The starting design is a 75-residue minibinder that lays two helices against its target, a bacterial Thoeris protein ThsB TIR-like domain-containing protein.

Target sequence: MSIYHVFISHAWHYGDQYNTVVDWLEESTLLFRNYSVPKHDPVDANNTAKLKSALTEQISHANIVIIIAGMYAAHSGWIDYEIDEAVCMKKTIIALKPRGNERIPQKIQDTATELVSWNSQSLINAIQKY

Starting binder sequence: LSQSEKNKIILRAMKKVVRKEMQKVSKELDKLVKEEEKNGGLSKEEKMKRELPYMIEFQRLQQIDRMLQNEIKAQ

In silico complex, binder last:
Amino acid sequence: MSIYHVFISHAWHYGDQYNTVVDWLEESTLLFRNYSVPKHDPVDANNTAKLKSALTEQISHANIVIIIAGMYAAHSGWIDYEIDEAVCMKKTIIALKPRGNERIPQKIQDTATELVSWNSQSLINAIQKY
Amino acid sequence: LSQSEKNKIILRAMKKVVRKEMQKVSKELDKLVKEEEKNGGLSKEEKMKRELPYMIEFQRLQQIDRMLQNEIKAQ
């Protein structure tokens, strides 16, 4: 039985969606570890270099990067950085479409390994492929 | 009221304060991103510098919100 190492990238607008995804994973039968928050000392990450290094480290541990793929995801420099790091490291990227008619940003469409609808079983099934 | 219910009331009040602060930070980030879009000359690095203090605060608040939710579930 393997442990899935998960990094969830989400824009601040999708905080409720982030919580829902964490709940889905916690309520599932998956063994997983959530790397979505820098482990140590956010106060000491006072400049971009420190936070970049912390995020790169967290993403490096991930088997699976989940992106909550709403339009706000494409507009933050930090979300853009997280996507670029995941691509550079050749991580499996699952794009999870928020509920509704929201468009999926083109960068996410171009980089994701798989696009998944807003559904817990669909997400769990996608994770288990990899 | 049981002790568990009293604890939930306190935790929910704390969570409400935290979520109100998260809303404030989110609004600041929204304003910042809109300004970055209007100013097409900003590099990715400059955008990241401007967003940094708000991103750190949002992440900290989100961690606290998650911890409070887990404690409510444990009651």
């Amino acid at each position: 039985m393997s442990i899935y190492h998960v990094f969830i990238s989400h824009a601040w607008h999708y905080g409720d969606q982030y919580n829902t995804v964490v709940d889905w994973l916690e309520e599932s039968t998956l063994l997983f570890r959530n790397y979505s928050v820098p482990k140590h000392d956010p106060v000491d990450a006072n400049n971009t270099a420190k936070l970049k290094s912390a995020l790169t480290e967290q993403i490096s541990h991930a088997n699976i990067v989940i992106i909550i793929a709403g339009m706000y995801a494409a507009h933050s420099g930090w979300i853009d950085y997280e996507i670029d790091e995941a691509v550079c490291m050749k991580k499996t990227i699952i794009a999870l479409k928020p509920r509704g008619n929201e468009r999926i940003p083109q960068k996410i469409q171009d980089t994701a390994t798989e696009l998944v609808s807003w559904n817990s079983q669909s997400l769990i099934n996608a994770i288990q492929k990899y | 009221l049981s002790q568990s219910e009293k604890n939930k009331i306190i935790l929910r009040a704390m969570k409400k304060v935290v979520r109100k602060e998260m809303q404030k930070v989110s609004k600041e980030l929204d304003k910042l991103v809109k300004e970055e879009e209007k100013n097409g000359g900003l590099s990715k690095e400059e955008k990241m510098k401007r967003e940094l203090p708000y991103m750190i605060e949002f992440q900290r608040l989100q961690q606290i919100d998650r911890m409070l939710q887990n404690e409510i579930k444990a009651q």

All structures and binding effects here are computed, not measured, and may be mistaken.

On binder helix 1, Leu29, Asp30 and Val33 gather around target Trp12. On helix 2, Met48, Glu51, Leu52 and Met55 surround target Trp78. Salt bridges flank these aromatic patches, including those from binder Lys44 to target Asp80 and Asp84. Each step is compared with the parent sequence, the best design up to that point.

## Step 1: Gln63Arg

Gln63Arg leaves predicted binding unchanged. On helix 2, arginine keeps glutamine's contact with target Val37 and adds a salt bridge to target Asp41. The pairing may only repay the cost of drawing both charges out of water. The substitution is not kept.

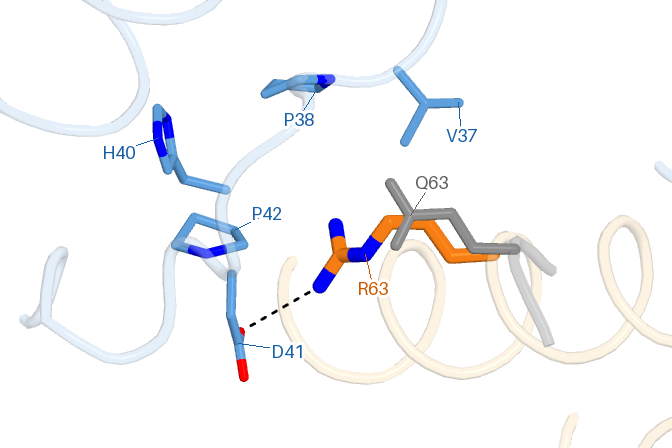
Gln63Arg near target Val37 and Asp41, with the old side chain gray, the new one orange and target residues blue. These views use one predicted model apiece and draw its polar contacts as dashes; a bond that most other predictions lack is treated as absent in the text.

## Step 2: Arg60Met

With Arg60Met, predicted binding is again unchanged. This helix 2 arginine has no steady partner, whereas methionine rests against target Pro42. The small nonpolar contact apparently adds too little, and Arg60 stays.

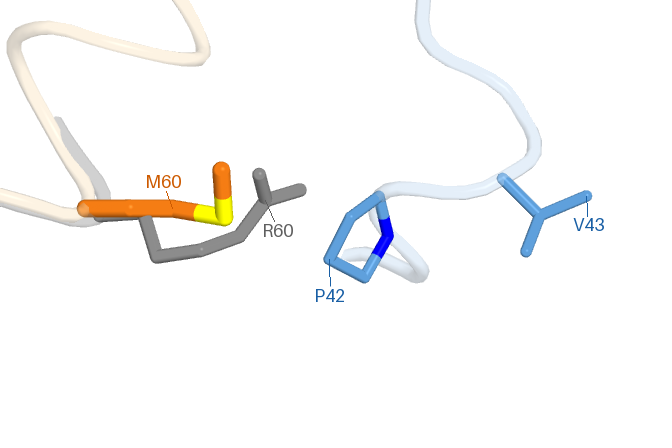
Arg60Met beside target Pro42 and Val43.

## Step 3: Leu29Phe + Met48Arg

Leu29Phe + Met48Arg greatly reduces predicted binding and is dropped. The variant cannot be placed reliably, so its contacts are unknown. In the parent sequence, Leu29 touches target Trp12, and Met48 nestles among target Lys52, Gly77, Trp78 and Tyr81. Burying a positive charge beside that lysine is plausibly costly, though either substitution could contribute.

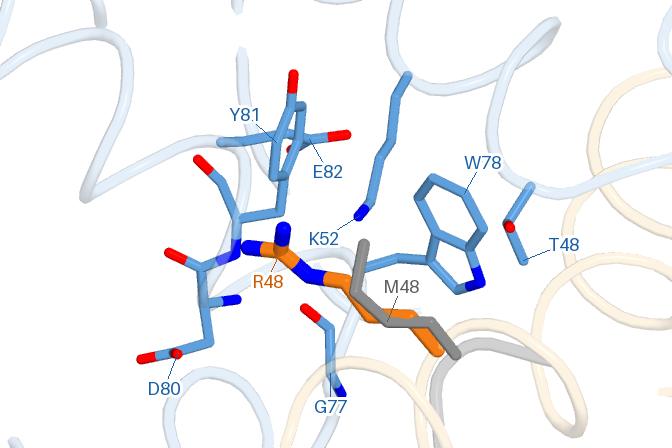
Met48Arg, overlaid on the parent's pose, among target Lys52, Trp78 and Tyr81.

## Step 4: Asp30Phe + Glu36Ser + Met48Gln

Predicted binding is reduced by Asp30Phe + Glu36Ser + Met48Gln. On helix 1, Phe30 exchanges a hydrogen bond to target Trp12 for contact with target Tyr72, and Ser36 gives up a glancing touch on target His75. Gln48 hydrogen-bonds to target Lys52 but lacks methionine's contact with Tyr81. Poorer nonpolar packing may be responsible, but the effects cannot be separated. None is kept.

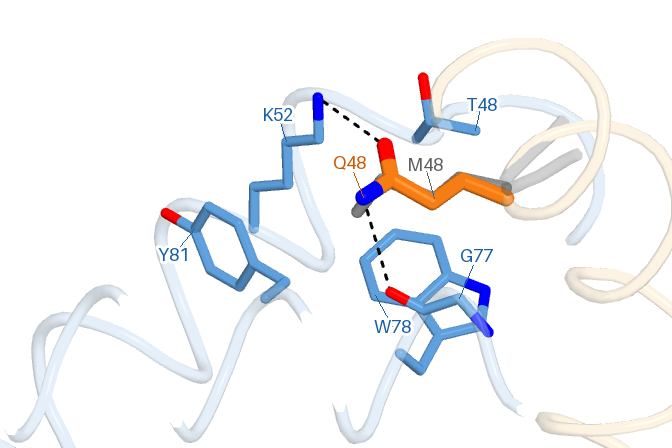
Met48Gln amid target Lys52, Gly77, Trp78 and Tyr81.

## Step 5: Glu37Ser

Glu37Ser makes no appreciable difference to predicted binding. The shorter side chain loses a hydrogen bond from helix 1 to target His75, suggesting that this bond is worth little, perhaps because water can replace it. The parent sequence stands.

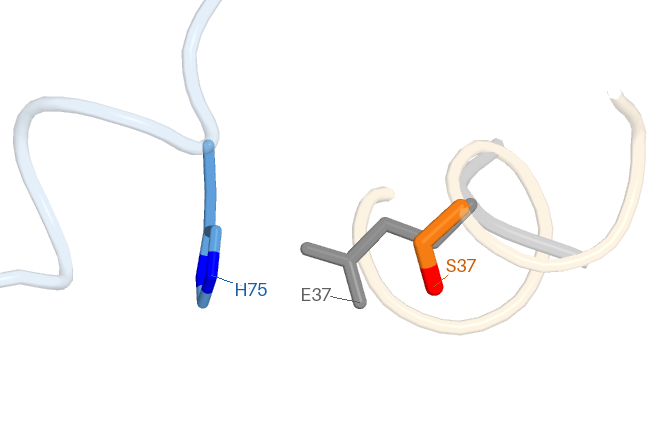
Glu37Ser opposite target His75.

## Step 6: Leu52Phe + Gln63Phe

Predicted binding is unchanged after Leu52Phe + Gln63Phe. Phe52 meets the same target residues as leucine, including Leu51 and Trp78, while position 63 switches from target Val37 to Pro42. Binder Glu45 and Lys49 lose target Thr48, and binder Ile56 loses target Ala45. These losses may offset any benefit of the rings, and neither is retained.

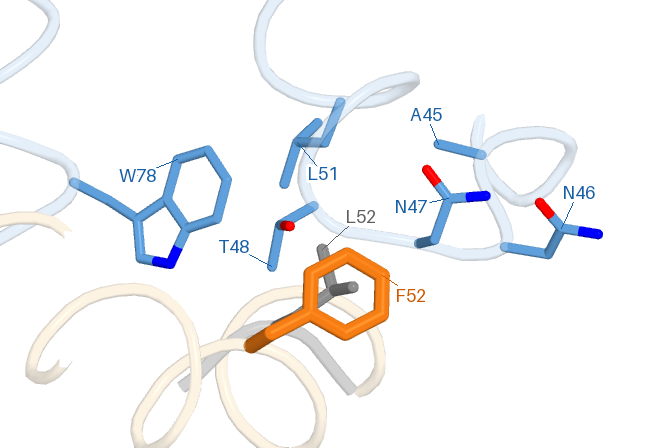
Leu52Phe against target Asn46, Asn47, Thr48, Leu51 and Trp78.

## Step 7: Leu29Phe

On its own, Leu29Phe reduces predicted binding. Phenylalanine still touches target Trp12, but binder Asp30 and Val33 both lose their hold on that tryptophan. The bulkier ring seems to disturb its neighbours' fit, so leucine stays. The larger loss in step 3 suggests that Met48Arg does additional harm there.

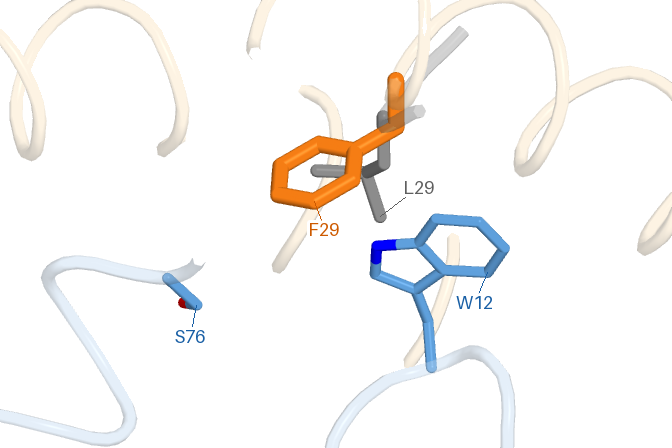
Leu29Phe near target Trp12 and Ser76.

## Step 8: Glu37Phe + Ile56Val

Glu37Phe + Ile56Val improves predicted binding. Phe37 lies against target His75 in place of the earlier hydrogen bond. On helix 2, the smaller Val56 touches target His40 instead of Ala45. Binder Lys47 also reaches target Gly77, and binder Gln59 hydrogen-bonds to target His40, although Lys44 and Glu45 of the binder give up contacts. Ring packing, an easier fit for helix 2, or both could explain the gain. Both substitutions enter the parent sequence.

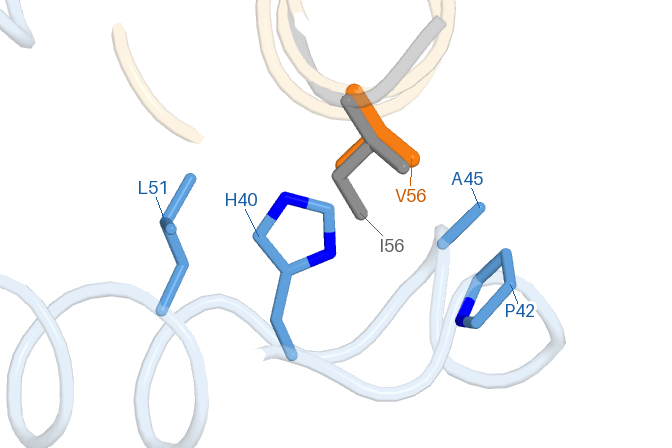
Ile56Val near target His40, Pro42 and Ala45.

## Step 9: Phe37His

Phe37His leaves predicted binding about the same. The more polar histidine makes no steady contact with target His75, so phenylalanine's packing there is unlikely to explain step 8 by itself. Phe37 remains.

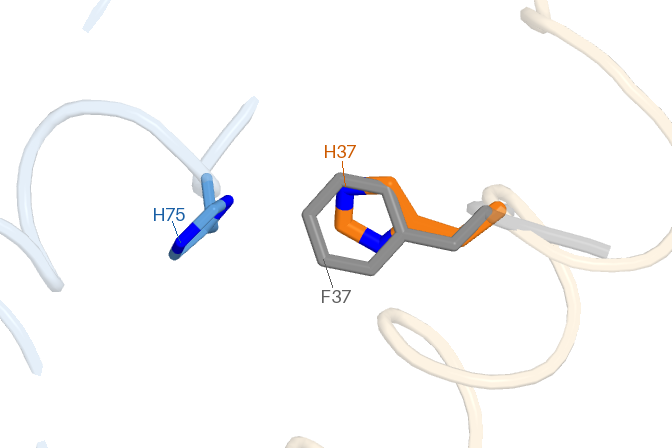
Phe37His beside target His75.

## Step 10: Asp30Trp + Pro53Leu

Predicted binding is greatly reduced with Asp30Trp + Pro53Leu. In the parent sequence, Asp30 hydrogen-bonds to target Trp12 and His13; tryptophan instead spreads across target His13, Tyr14, Met71 and Tyr72. Position 53, on helix 2, only grazes the target in either form. The binder shifts, separating its Val33 from target Trp12 and its Lys44 from target Asp80 and Asp84. The bulky indole or the missing proline could drive this movement, and both substitutions are discarded.

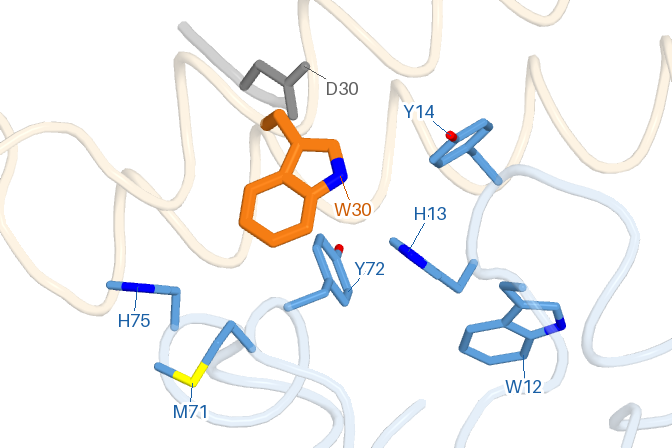
Asp30Trp among target Trp12, His13, Tyr14, Met71 and Tyr72.

## Step 11: Met48Leu + Glu51Asn

Met48Leu + Glu51Asn reduces predicted binding. Leu48 keeps target Gly77 and Trp78 but no longer reaches Lys52 or Tyr81. Binder Glu51 hydrogen-bonds to target Ser76 and the backbone of Gly77 and Trp78, whereas asparagine bonds only to the Ser76 backbone. Both replacements appear too short for this patch, though their shares of the loss are unknown. Neither is kept.

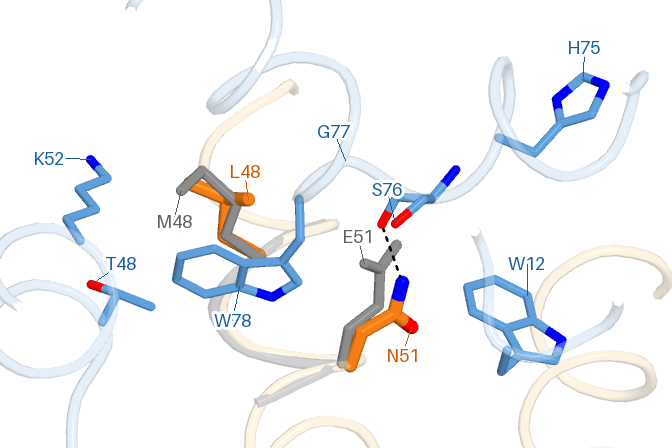
Met48Leu + Glu51Asn around target Lys52, Ser76, Gly77 and Trp78.

## Step 12: Val56Phe

Under Val56Phe, predicted binding is reduced. The ring leaves target His40 for Pro42, Ala45 and Leu51. Over on helix 1, Asp30 loses target Trp12 and His13, and Val33 loses target His75. Extra bulk beneath one helix may unseat the other, so valine stays.

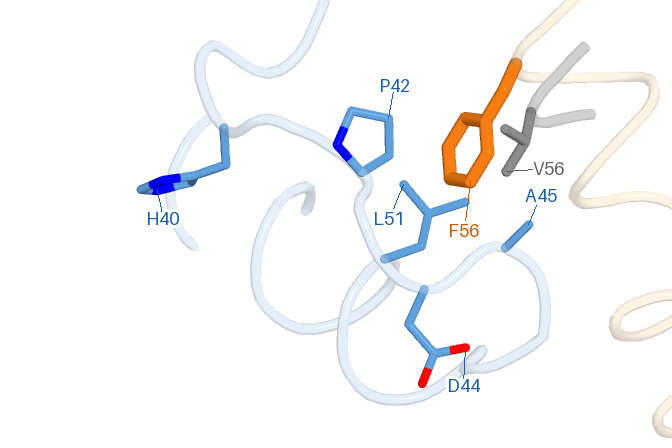
Val56Phe near target His40, Pro42, Ala45 and Leu51.

## Step 13: Pro53Val

Pro53Val sharply reduces predicted binding. Proline merely brushes target Ala45, and valine has no steady partner. Binder Lys47 and Gln62 lose packing against target Gly77 and Tyr18, respectively, but the contacts hardly explain so large an effect. Proline may set a bend that fits helix 2 to the target, which would also be consistent with step 10. Pro53 is retained.

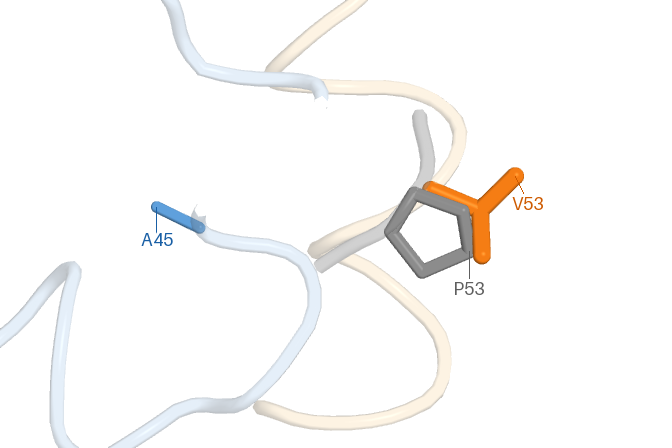
Pro53Val next to target Ala45.

## Step 14: Glu51Ser + Leu52Asn + Met55Trp

Predicted binding is greatly reduced by Glu51Ser + Leu52Asn + Met55Trp, and the set is dropped. No dependable bound structure emerges. All three original residues touch target Trp78, so shortening the first, making the second polar and enlarging the third probably dismantles the cradle around that ring. No single substitution can be blamed.

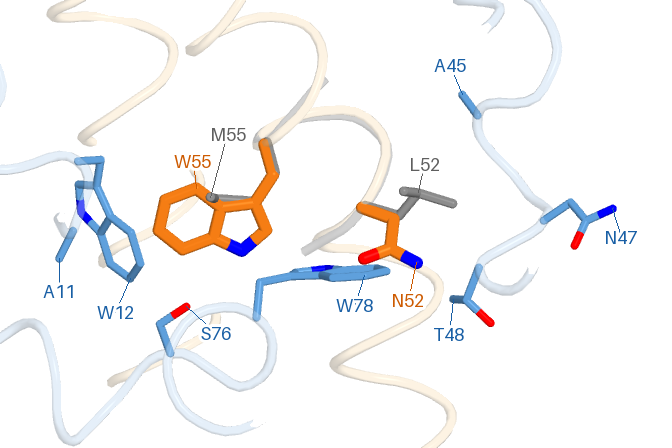
Leu52Asn and Met55Trp, superimposed on the parent's pose, near target Trp12 and Trp78.

## Step 15: Gln63Arg

In the current parent sequence, Gln63Arg once more leaves predicted binding unchanged. Arginine keeps target Val37 and engages more of that loop, touching Lys39 and His40, bonding to the Pro38 backbone and pairing with Asp41. Binder Gln59 loses its hydrogen bond to target His40, possibly cancelling the gain. The variant is not adopted.

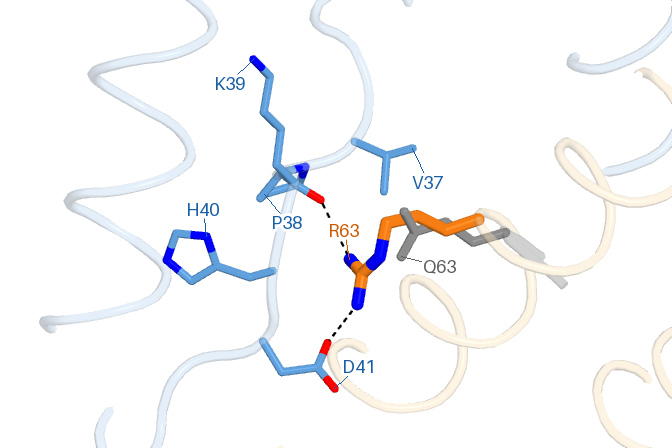
Gln63Arg along target Val37, Pro38, Lys39, His40 and Asp41.

## Step 16: Asp30Leu + Lys44Arg + Gln63Arg

Predicted binding is improved by Asp30Leu + Lys44Arg + Gln63Arg. Leu30 replaces hydrogen bonds with nonpolar contact against target Trp12, His13 and Tyr72. Arg44, early in helix 2, keeps the salt bridge to target Asp84, adds one to Asp80 and lies against Gly77 and Tyr81, despite the nearby positive charge of target Lys107. Arg63 again pairs with target Asp41, while binder Arg19 switches from target Asp16 to Asp23.

Because Gln63Arg alone is neutral, the gain probably depends on leucine's fit among the rings, Arg44's broader charged group, or both. All three substitutions are carried forward.

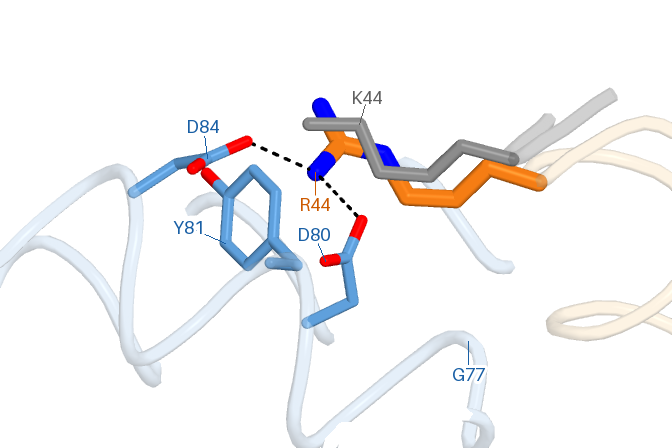
Lys44Arg facing target Gly77, Asp80, Tyr81 and Asp84.

## Step 17: Val56Ile

Restoring isoleucine with Val56Ile leaves predicted binding unchanged. Neither side chain holds a steady target contact in this comparison, so the extra carbon seems to be tolerated without contributing. Val56 stays.

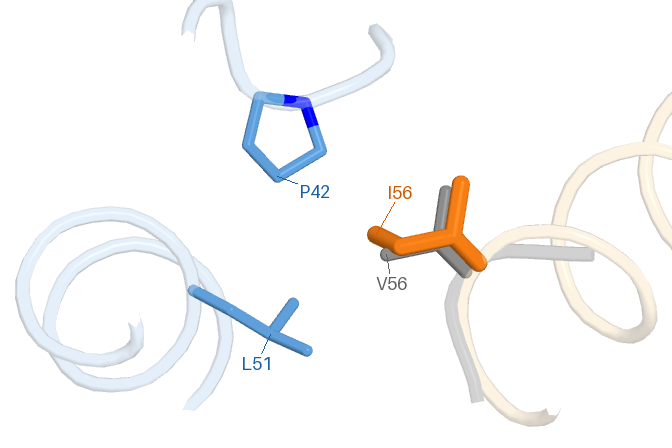
Val56Ile near target Pro42 and Leu51.

## Step 18: Arg66Gln

Arg66Gln improves predicted binding and is kept. Late in helix 2, the parent's arginine hydrogen-bonds to the backbone of target Asn34; glutamine instead rests against target Val37. Binder Met22, Met55 and Gln59 gain contacts with target Tyr18, His10 and Pro42, respectively, while binder Gln62 and Arg63 release target Val37. The shorter, neutral side chain may let both helices settle more favorably.

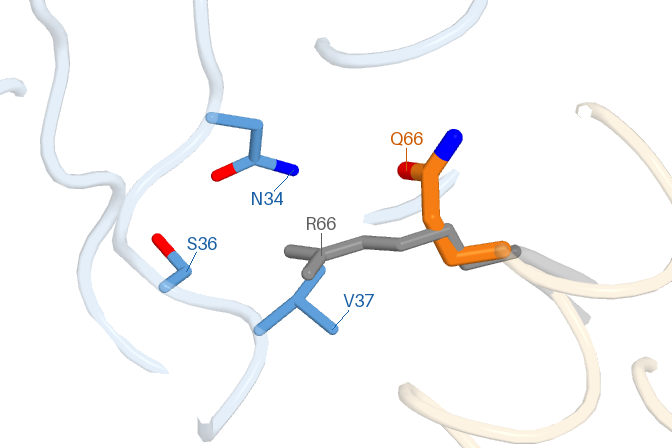
Arg66Gln beside target Asn34, Ser36 and Val37.

## The resulting design

The best design carries Asp30Leu + Glu37Phe + Lys44Arg + Ile56Val + Gln63Arg + Arg66Gln, and its predicted binding is greatly improved over the start.

Final binder sequence: LSQSEKNKIILRAMKKVVRKEMQKVSKELLKLVKEEFKNGGLSREEKMKRELPYMVEFQRLQRIDQMLQNEIKAQ

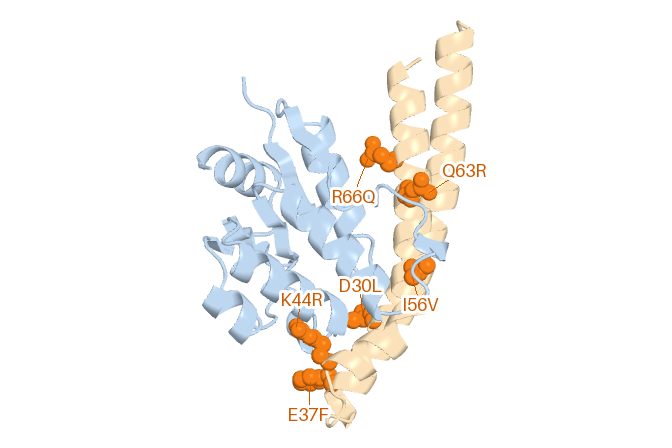
The final complex, with the target pale blue, the binder pale orange and side chains that differ from the start as orange spheres.

## What this target wants

The predictions favor a close fit around target Trp78: a long, unbranched methionine at binder position 48, a glutamate at 51 to reach the target backbone, and nonpolar side chains at 52 and 55. Beside target Trp12, they favor leucine at binder position 29. Binder Leu30 and Arg44 are favored in combination with Arg63, placing a nonpolar residue among the target's rings and positive charges at its aspartates. Glutamine is preferred to arginine at binder position 66, and valine or isoleucine suits 56, while 37, 60 and 63 tolerate varied chemistry.

The predictions argue against replacing binder Pro53, however slight its contact, and against phenylalanine at 29 or 56. Every variant altering Met48 or Glu51 also fares worse, although always alongside other substitutions. An added contact appears to offer little when it loosens the binder's hold on either target tryptophan.